Mutations in an antibody Fv modelled against a Bradyrhizobium transcriptional regulator

Target sequence: MRYEKQTFVEKARLAWGTPAPDWIQVLAEEADRVTATRAAKNIGYSAAVLSHVFANNYKGDLGAVEQKVRGALLGVKVMCPVYGEIGRDQCLDLQKNGPPFSSEASGRCYRSCRGIGGIPKCPNSRIPDGAR

Starting Fv: VH: DVQLQESGPSLVKPSQTLSLTCSVTGDSITSNYWSWIRKFPGNRLEYMGYVSASGYTYYNPSLKSRISITRDTSKNQYYLDLNSVTTEDTATYYCANNAKDYWGQGTLVTVSA VL: DIVLTQSPATLSVTPGNSVSLSCRASQSVNKYLHWYQQKSHESPRLLIKFASTRVSGIPSRFSGSGSGTDFTLSINSVETEDFGMYFCQQGETLPITFGGGTKLEIK

A model of the two together, with the target as the first chain:
Amino acid sequence: MRYEKQTFVEKARLAWGTPAPDWIQVLAEEADRVTATRAAKNIGYSAAVLSHVFANNYKGDLGAVEQKVRGALLGVKVMCPVYGEIGRDQCLDLQKNGPPFSSEASGRCYRSCRGIGGIPKCPNSRIPDGAR
Amino acid sequence: DVQLQESGPSLVKPSQTLSLTCSVTGDSITSNYWSWIRKFPGNRLEYMGYVSASGYTYYNPSLKSRISITRDTSKNQYYLDLNSVTTEDTATYYCANNAKDYWGQGTLVTVSA
Amino acid sequence: DIVLTQSPATLSVTPGNSVSLSCRASQSVNKYLHWYQQKSHESPRLLIKFASTRVSGIPSRFSGSGSGTDFTLSINSVETEDFGMYFCQQGETLPITFGGGTKLEIK
Repeated sequence: MRYEKQTFVEKARLAWGTPAPDWIQVLAEEADRVTATRAAKNIGYSAAVLSHVFANNYKGDLGAVEQKVRGALLGVKVMCPVYGEIGRDQCLDLQKNGPPFSSEASGRCYRSCRGIGGIPKCPNSRIPDGAR
Repeated sequence: DVQLQESGPSLVKPSQTLSLTCSVTGDSITSNYWSWIRKFPGNRLEYMGYVSASGYTYYNPSLKSRISITRDTSKNQYYLDLNSVTTEDTATYYCANNAKDYWGQGTLVTVSA
Repeated sequence: DIVLTQSPATLSVTPGNSVSLSCRASQSVNKYLHWYQQKSHESPRLLIKFASTRVSGIPSRFSGSGSGTDFTLSINSVETEDFGMYFCQQGETLPITFGGGTKLEIK
């Protein structure tokens, strides 16, 4: 009997147990639809990262990947103190920015994400306390 | 190796909140999903819910109004709160990651006046 | 919720004989049916995943078959260490559900 090549959804269900977590399912469906390389790029990661995530063997910050997927593919929004309602994936991208800043708003966001200057740290931040 | 350990009271009065802790060692709770599963007298198993790597939760609809699963990533612990318990909530409670076949030893919680 | 019905509830067997345990789903779970063993005072232990894939370290006398709604766990030449409870679990749809179990006991 001849079989079709295994899909990313099938690979993920094998590694994550069944059913796969909803964001894994959605990411795998996207990778099946457009390729792993394109799906990874759309959420700001590499195809290698997706391969490890689908295999349930990613050694990095899995929660960050989950939040990028939820923002980009599931429409999850957060309330940014500086930019208002934005996608969670956009929020994570903003947290990576540092000086020199392209705008006053990006400088305020940098400080808010880190809690610098006596300002309470943004509740949406994943930056460790005391990090720069 | 990964170890999961339940802790909490073994006796809870009806109408109170059942609160349990799972302590995880050998893996970070931000690296995977973590579940609560219970086994009733008579050997019936029930999947209660999970908390994801990023802190999102899923609850079995049968428990949705009564269940809360939370975590403290700094302690590498996650928690079960089950509100308004009755004697029908008497069970052995397991913390688990059943996809990786990780299980705690289980803790019996009896709900009795 | 998907209901899993296991039969028989209790299966008495003399060591050395072979047995089959049944699990029937209320709707198709495709191949996403898993088998657990739970001995007294122990946590569940995964034996078979995806209907027929034996977990590493599980003796070859355990095998699984079926798809859709009807599944079987077979134990060839039962050993004394095999007595205990056996549960099927479906992973097709949340919430994950378990069968009521089959107790395998010495005859």

The site comprised a target loop (G17 to P21), the preceding helical residues R13 to W16, N56, and a helix running from L62 to R70. Initially, VL lay against R13, L14, T18 and P19, while VH met W16, P21, N56 and that helix. Numbering is sequential along each chain. All structures and binding effects were computed, not measured. Each step was compared with the reference, the best design up to that point.

The first step mutated VL H to F at position 34 (CDR-L1) and VL G to S at position 91 (CDR-L3). H34 grazed target T18, to which the G91 backbone hydrogen-bonded. Predicted affinity was far lower, and the starting design remained the reference. The variant could not be placed reliably; either larger side chain may have crowded the loop.

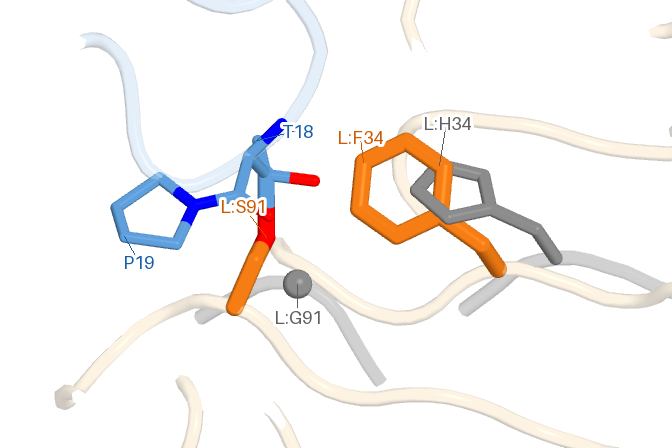
VL H34F and G91S near target T18 and P19, with old side chains gray, new ones orange and target residues blue. These views use one predicted model apiece and draw its polar contacts as dashes; some don't hold up in repeat predictions, and the text doesn't count them.

Next came VH N to R at position 98 (CDR-H3) and VL E to Q at position 92. N98 had no stable contact, whereas E92 formed a salt bridge with target R13. The modelled interaction got much stronger, and both mutations entered the reference. R98 hydrogen-bonded to the target T18 backbone, while Q92 only brushed P19. VL I96 now packed on P19, and VL G91 lost its hydrogen bond. Arginine's long reach to the loop backbone plausibly outweighed the lost salt bridge, though neither mutation was tested alone.

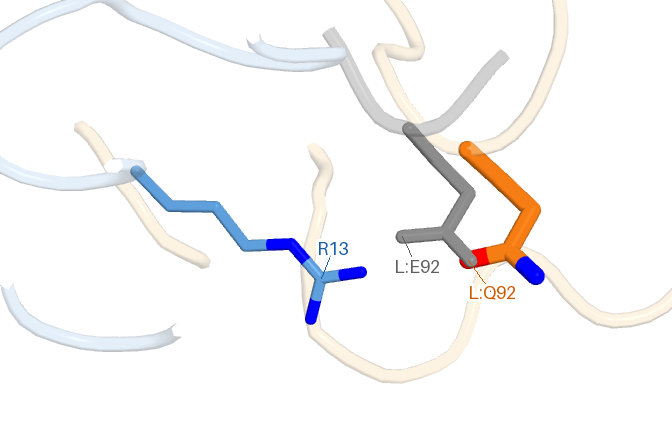
VL E92Q with target R13.

The third step changed VH R to L at position 98 and VH K to R at position 100. R98 bonded to the target loop, and K100 lay at the edge of target N56. Computed binding went down sharply, and the pair was discarded. L98, whose side chain cannot hydrogen-bond, made no lasting contact, and VL Y32 lost a hydrogen bond to target R13. R100 packed against and bonded to N56, and the VL G91 backbone bonded to R13, apparently without compensating.

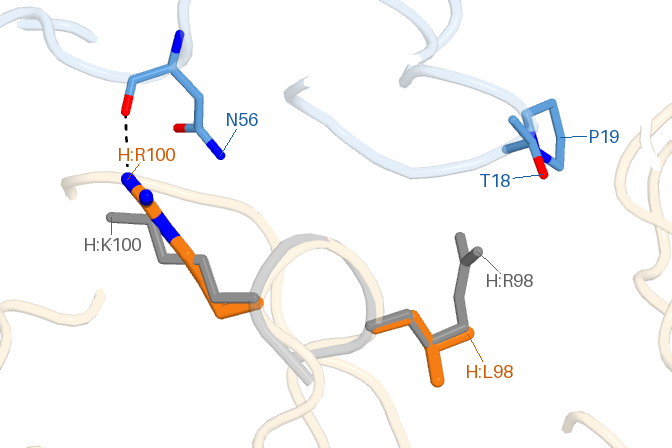
VH R98L and K100R with target T18, P19 and N56.

VH K to R at position 100, beside target N56, was then tried alone. This variant was a much poorer predicted binder and was dropped. No dependable pose emerged, perhaps because the broader guanidinium group fitted badly. The previous loss therefore could not be assigned to L98 alone.

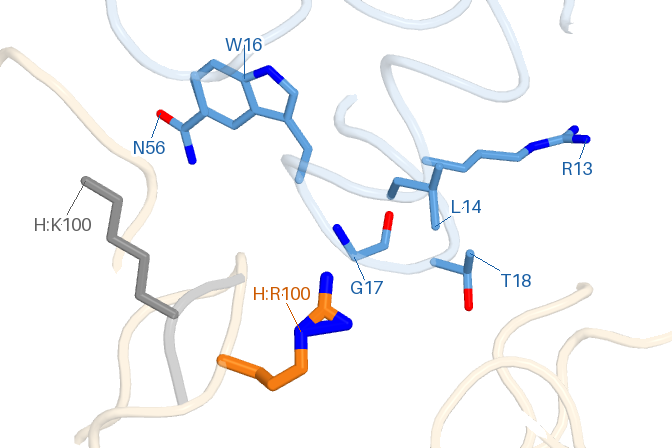
VH K100R laid onto the reference pose, with target R13, L14, W16, G17, T18 and N56.

The fifth step was VH Y to A at position 33 (CDR-H1). The tyrosine packed on target W16 and P21 and hydrogen-bonded to the W16 backbone. Predicted affinity was essentially unchanged, and Y33 stayed. Alanine scarcely reached either residue, suggesting that the ring contributed less than its contacts implied.

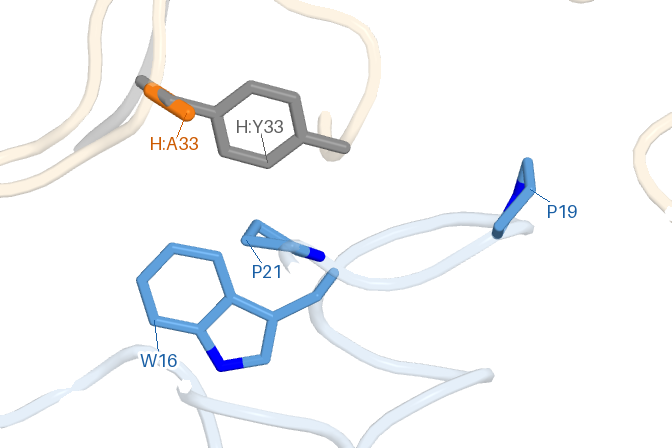
VH Y33A with target W16, P19 and P21.

VH N to G at position 32 was combined with VL I to P at position 96. N32 packed on target W16 and hydrogen-bonded to N56, and I96 rested on P19. The pair underperformed greatly in silico and was set aside. P96 still packed on P19, but G32 merely skimmed W16 and L62. Loss of the asparagine's contacts may have been responsible, as may altered loop shapes, since glycine loosens a backbone and proline constrains it.

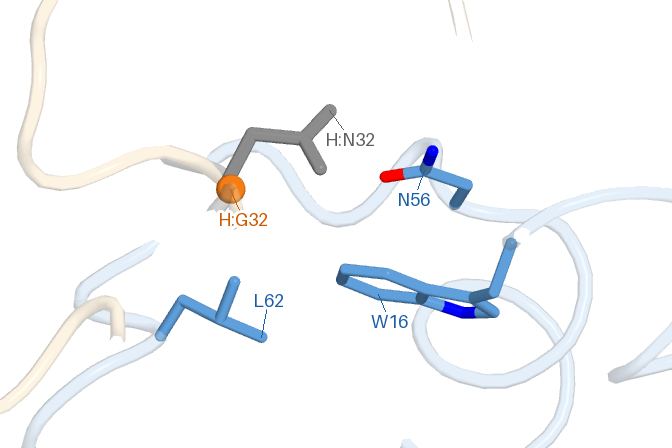
VH N32G with target W16, N56 and L62.

The seventh step introduced VH T to A at position 57 (CDR-H2) and VL I to V at position 96. T57 had no persistent contact, and I96 packed on target P19. Computed binding went up, and this became the reference. A57 likewise stayed clear, V96 touched P19 only lightly, and VH Y50 began packing on target P21. The smaller side chains may have let the loop settle differently, but their contributions were not separated.

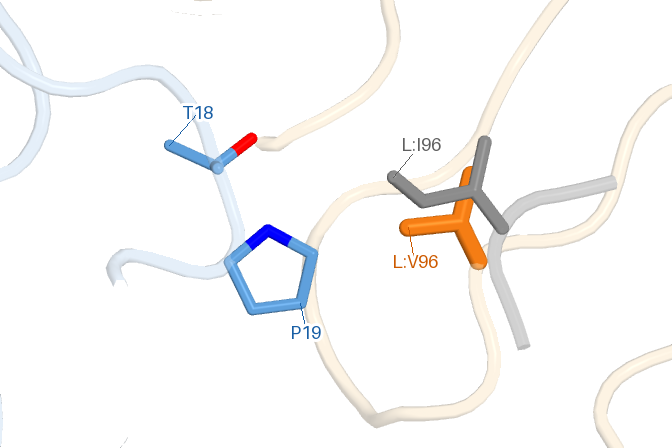
VL I96V with target T18 and P19.

VH N to K at position 32 followed, with VL G to Y at position 91. N32 hydrogen-bonded to target N56, and G91 just reached T18 and P19. The modelled interaction got far weaker, so neither was kept. The complex could not be modelled with confidence. As in the first step, a side chain at 91 may have lacked room, although K32 could also have been responsible.

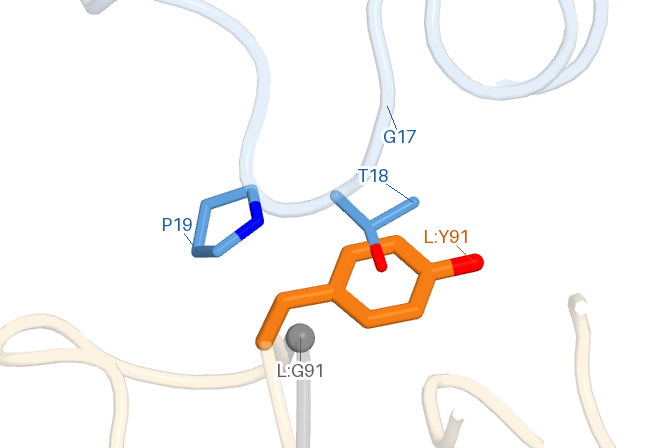
VL G91Y laid onto the reference pose, with target G17, T18 and P19.

The ninth step paired VH S to T at position 54 with VL T to K at position 93. S54 packed on target G63 and E66, bonding to E66 through both hydroxyl and backbone; T93 grazed P19. Predicted affinity was much lower, and the reference stood. Both replacements preserved those contacts. However, hydrogen bonds from VH N32, VH A53 and VL Y32 to target N56, E66 and R13, respectively, disappeared, while VL gained contacts with R13, T18 and P19. The added methyl or the new charge may have shifted the Fv.

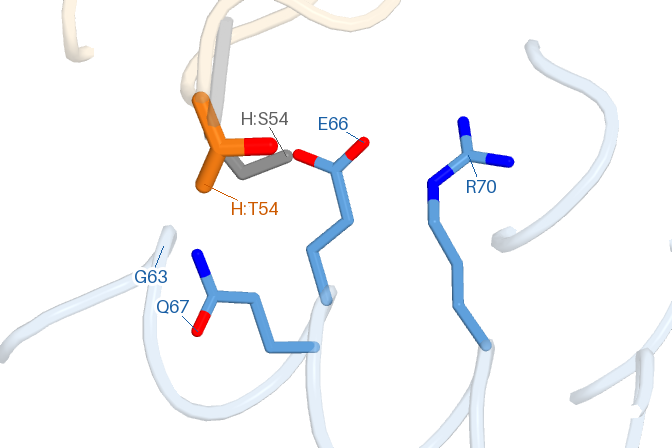
VH S54T with target G63, E66, Q67 and R70.

Two CDR-H2 mutations came next, VH Y to D at position 50 and VH S to N at position 54. Y50 packed on target P21, and S54 bonded to E66. The result was a poorer predicted binder and was not retained. D50 lost contact, and N54 exchanged the side-chain bond to E66 for bonds to target Q67 and R126. VH R98 also released the T18 backbone. The new bonds probably did not make up for these losses.

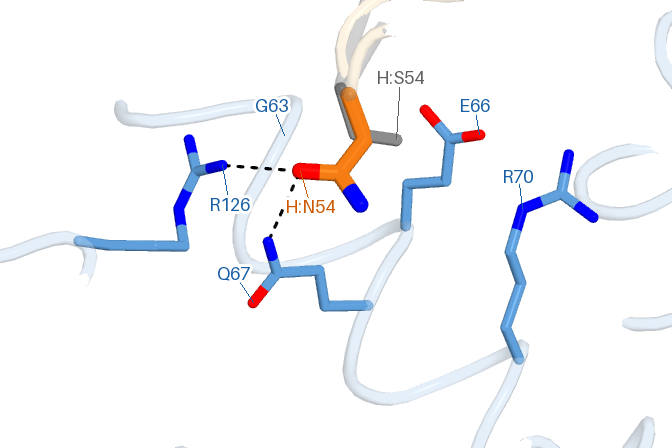
VH S54N with target G63, E66, Q67, R70 and R126.

The eleventh step was VH S to A at position 31, which marginally touched target N56 and L62. Computed binding held about level, and serine was retained. Alanine made the same faint contacts, so the hydroxyl seemed to matter little.

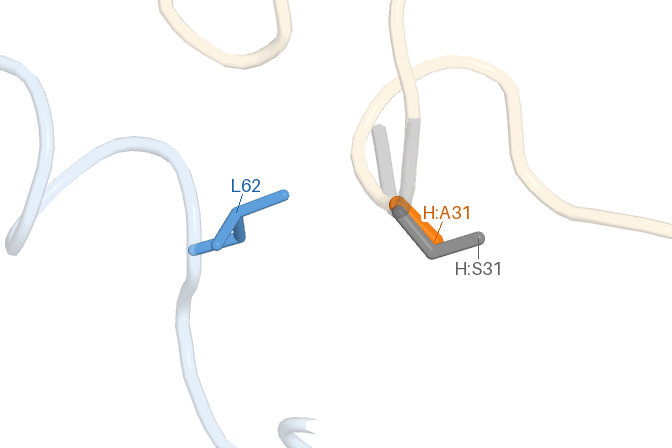
VH S31A with target L62.

VH T to I at position 30 was then tested with VH Y to M at position 33. T30 brushed target L62, while Y33 engaged W16 and P21. The variant underperformed in silico, leaving the reference in place. I30 still only brushed L62, and M33 kept P21 but lost W16. Because alanine at 33 had been tolerated earlier, the lost contacts did not readily explain the decline.

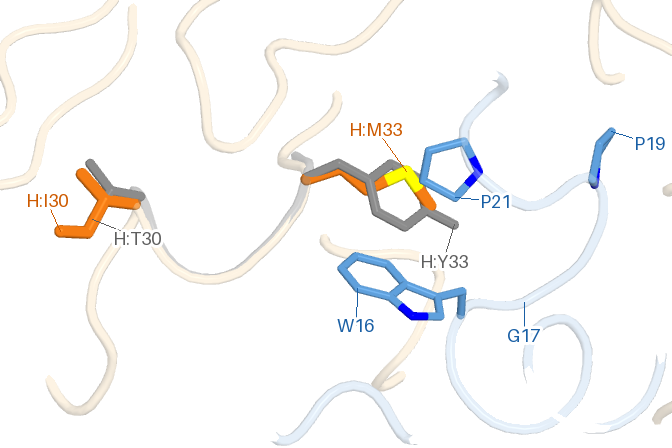
VH T30I and Y33M with target W16, G17, P19 and P21.

The thirteenth step changed VH A to T at position 99 and VL Y to D at position 32. A99 packed on target W16; Y32 packed on R13 and T18 and hydrogen-bonded to R13. Computed binding went down steeply, and both were rejected. T99 barely reached W16 and G17, and D32 kept only T18, forming no salt bridge with R13. VH N32 and R98 lost bonds to target N56 and P19, although VH Y33 and VL H34 gained loop contacts. Either the branched threonine or the missing aromatic ring could have disturbed the fit.

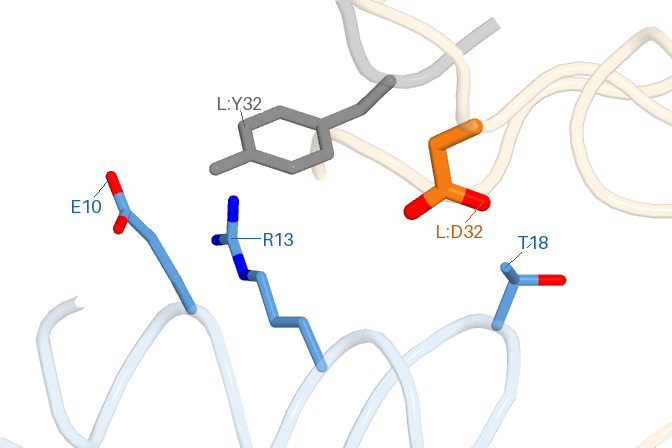
VL Y32D with target E10, R13 and T18.

VL L to Y at position 94 replaced a leucine that packed on target P19. Predicted affinity was higher, and the mutation was kept. Y94 packed on P19 and A20 and hydrogen-bonded to the backbone of each, while VL V96 resumed packing on P19. Tyrosine likely suited this spot by offering a flat ring for the proline and a hydroxyl for the exposed backbone.

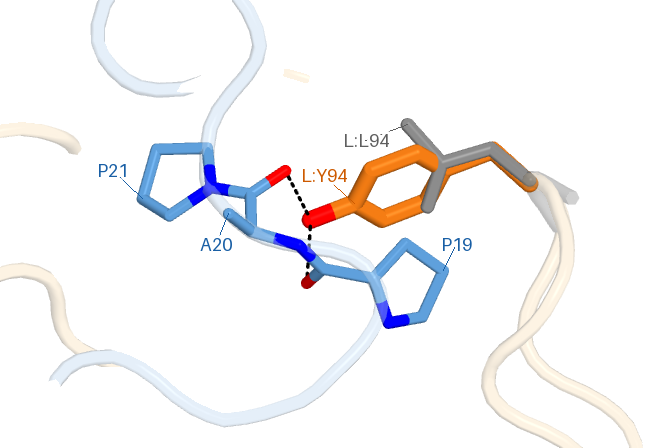
VL L94Y with target P19, A20 and P21.

This design was the best overall and a far better predicted binder than the start, with a confidently modelled interface. It carried VH T57A and N98R and VL E92Q, L94Y and I96V.

Final Fv: VH: DVQLQESGPSLVKPSQTLSLTCSVTGDSITSNYWSWIRKFPGNRLEYMGYVSASGYAYYNPSLKSRISITRDTSKNQYYLDLNSVTTEDTATYYCANRAKDYWGQGTLVTVSA VL: DIVLTQSPATLSVTPGNSVSLSCRASQSVNKYLHWYQQKSHESPRLLIKFASTRVSGIPSRFSGSGSGTDFTLSINSVETEDFGMYFCQQGQTYPVTFGGGTKLEIK

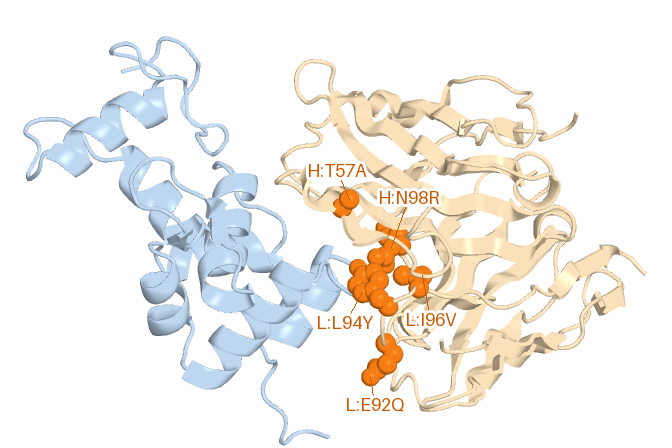
The final complex, with the target pale blue, the Fv pale orange and side chains differing from the start as orange spheres.

Overall, the predictions favored gripping the target's T18 to P21 loop through backbone hydrogen bonds and packing on its prolines. Arginine at VH 98 and tyrosine at VL 94 served this role, supported by VH Y50 and VL H34, Q89 and V96. Around the loop, they favored aromatic VL Y32 and F50 against target R13 and L14, small VH A99 against W16, and small VH S52, A53 and S54 bonding to E66. The salt bridge to R13 appeared dispensable, and VH 31 and 33 tolerated alanine. The clearest thing to avoid was arginine at VH 100. Adding a side chain at VL 91, enlarging VH S54, or replacing VH N32 or VL Y32 was also disfavored, though only in paired mutations.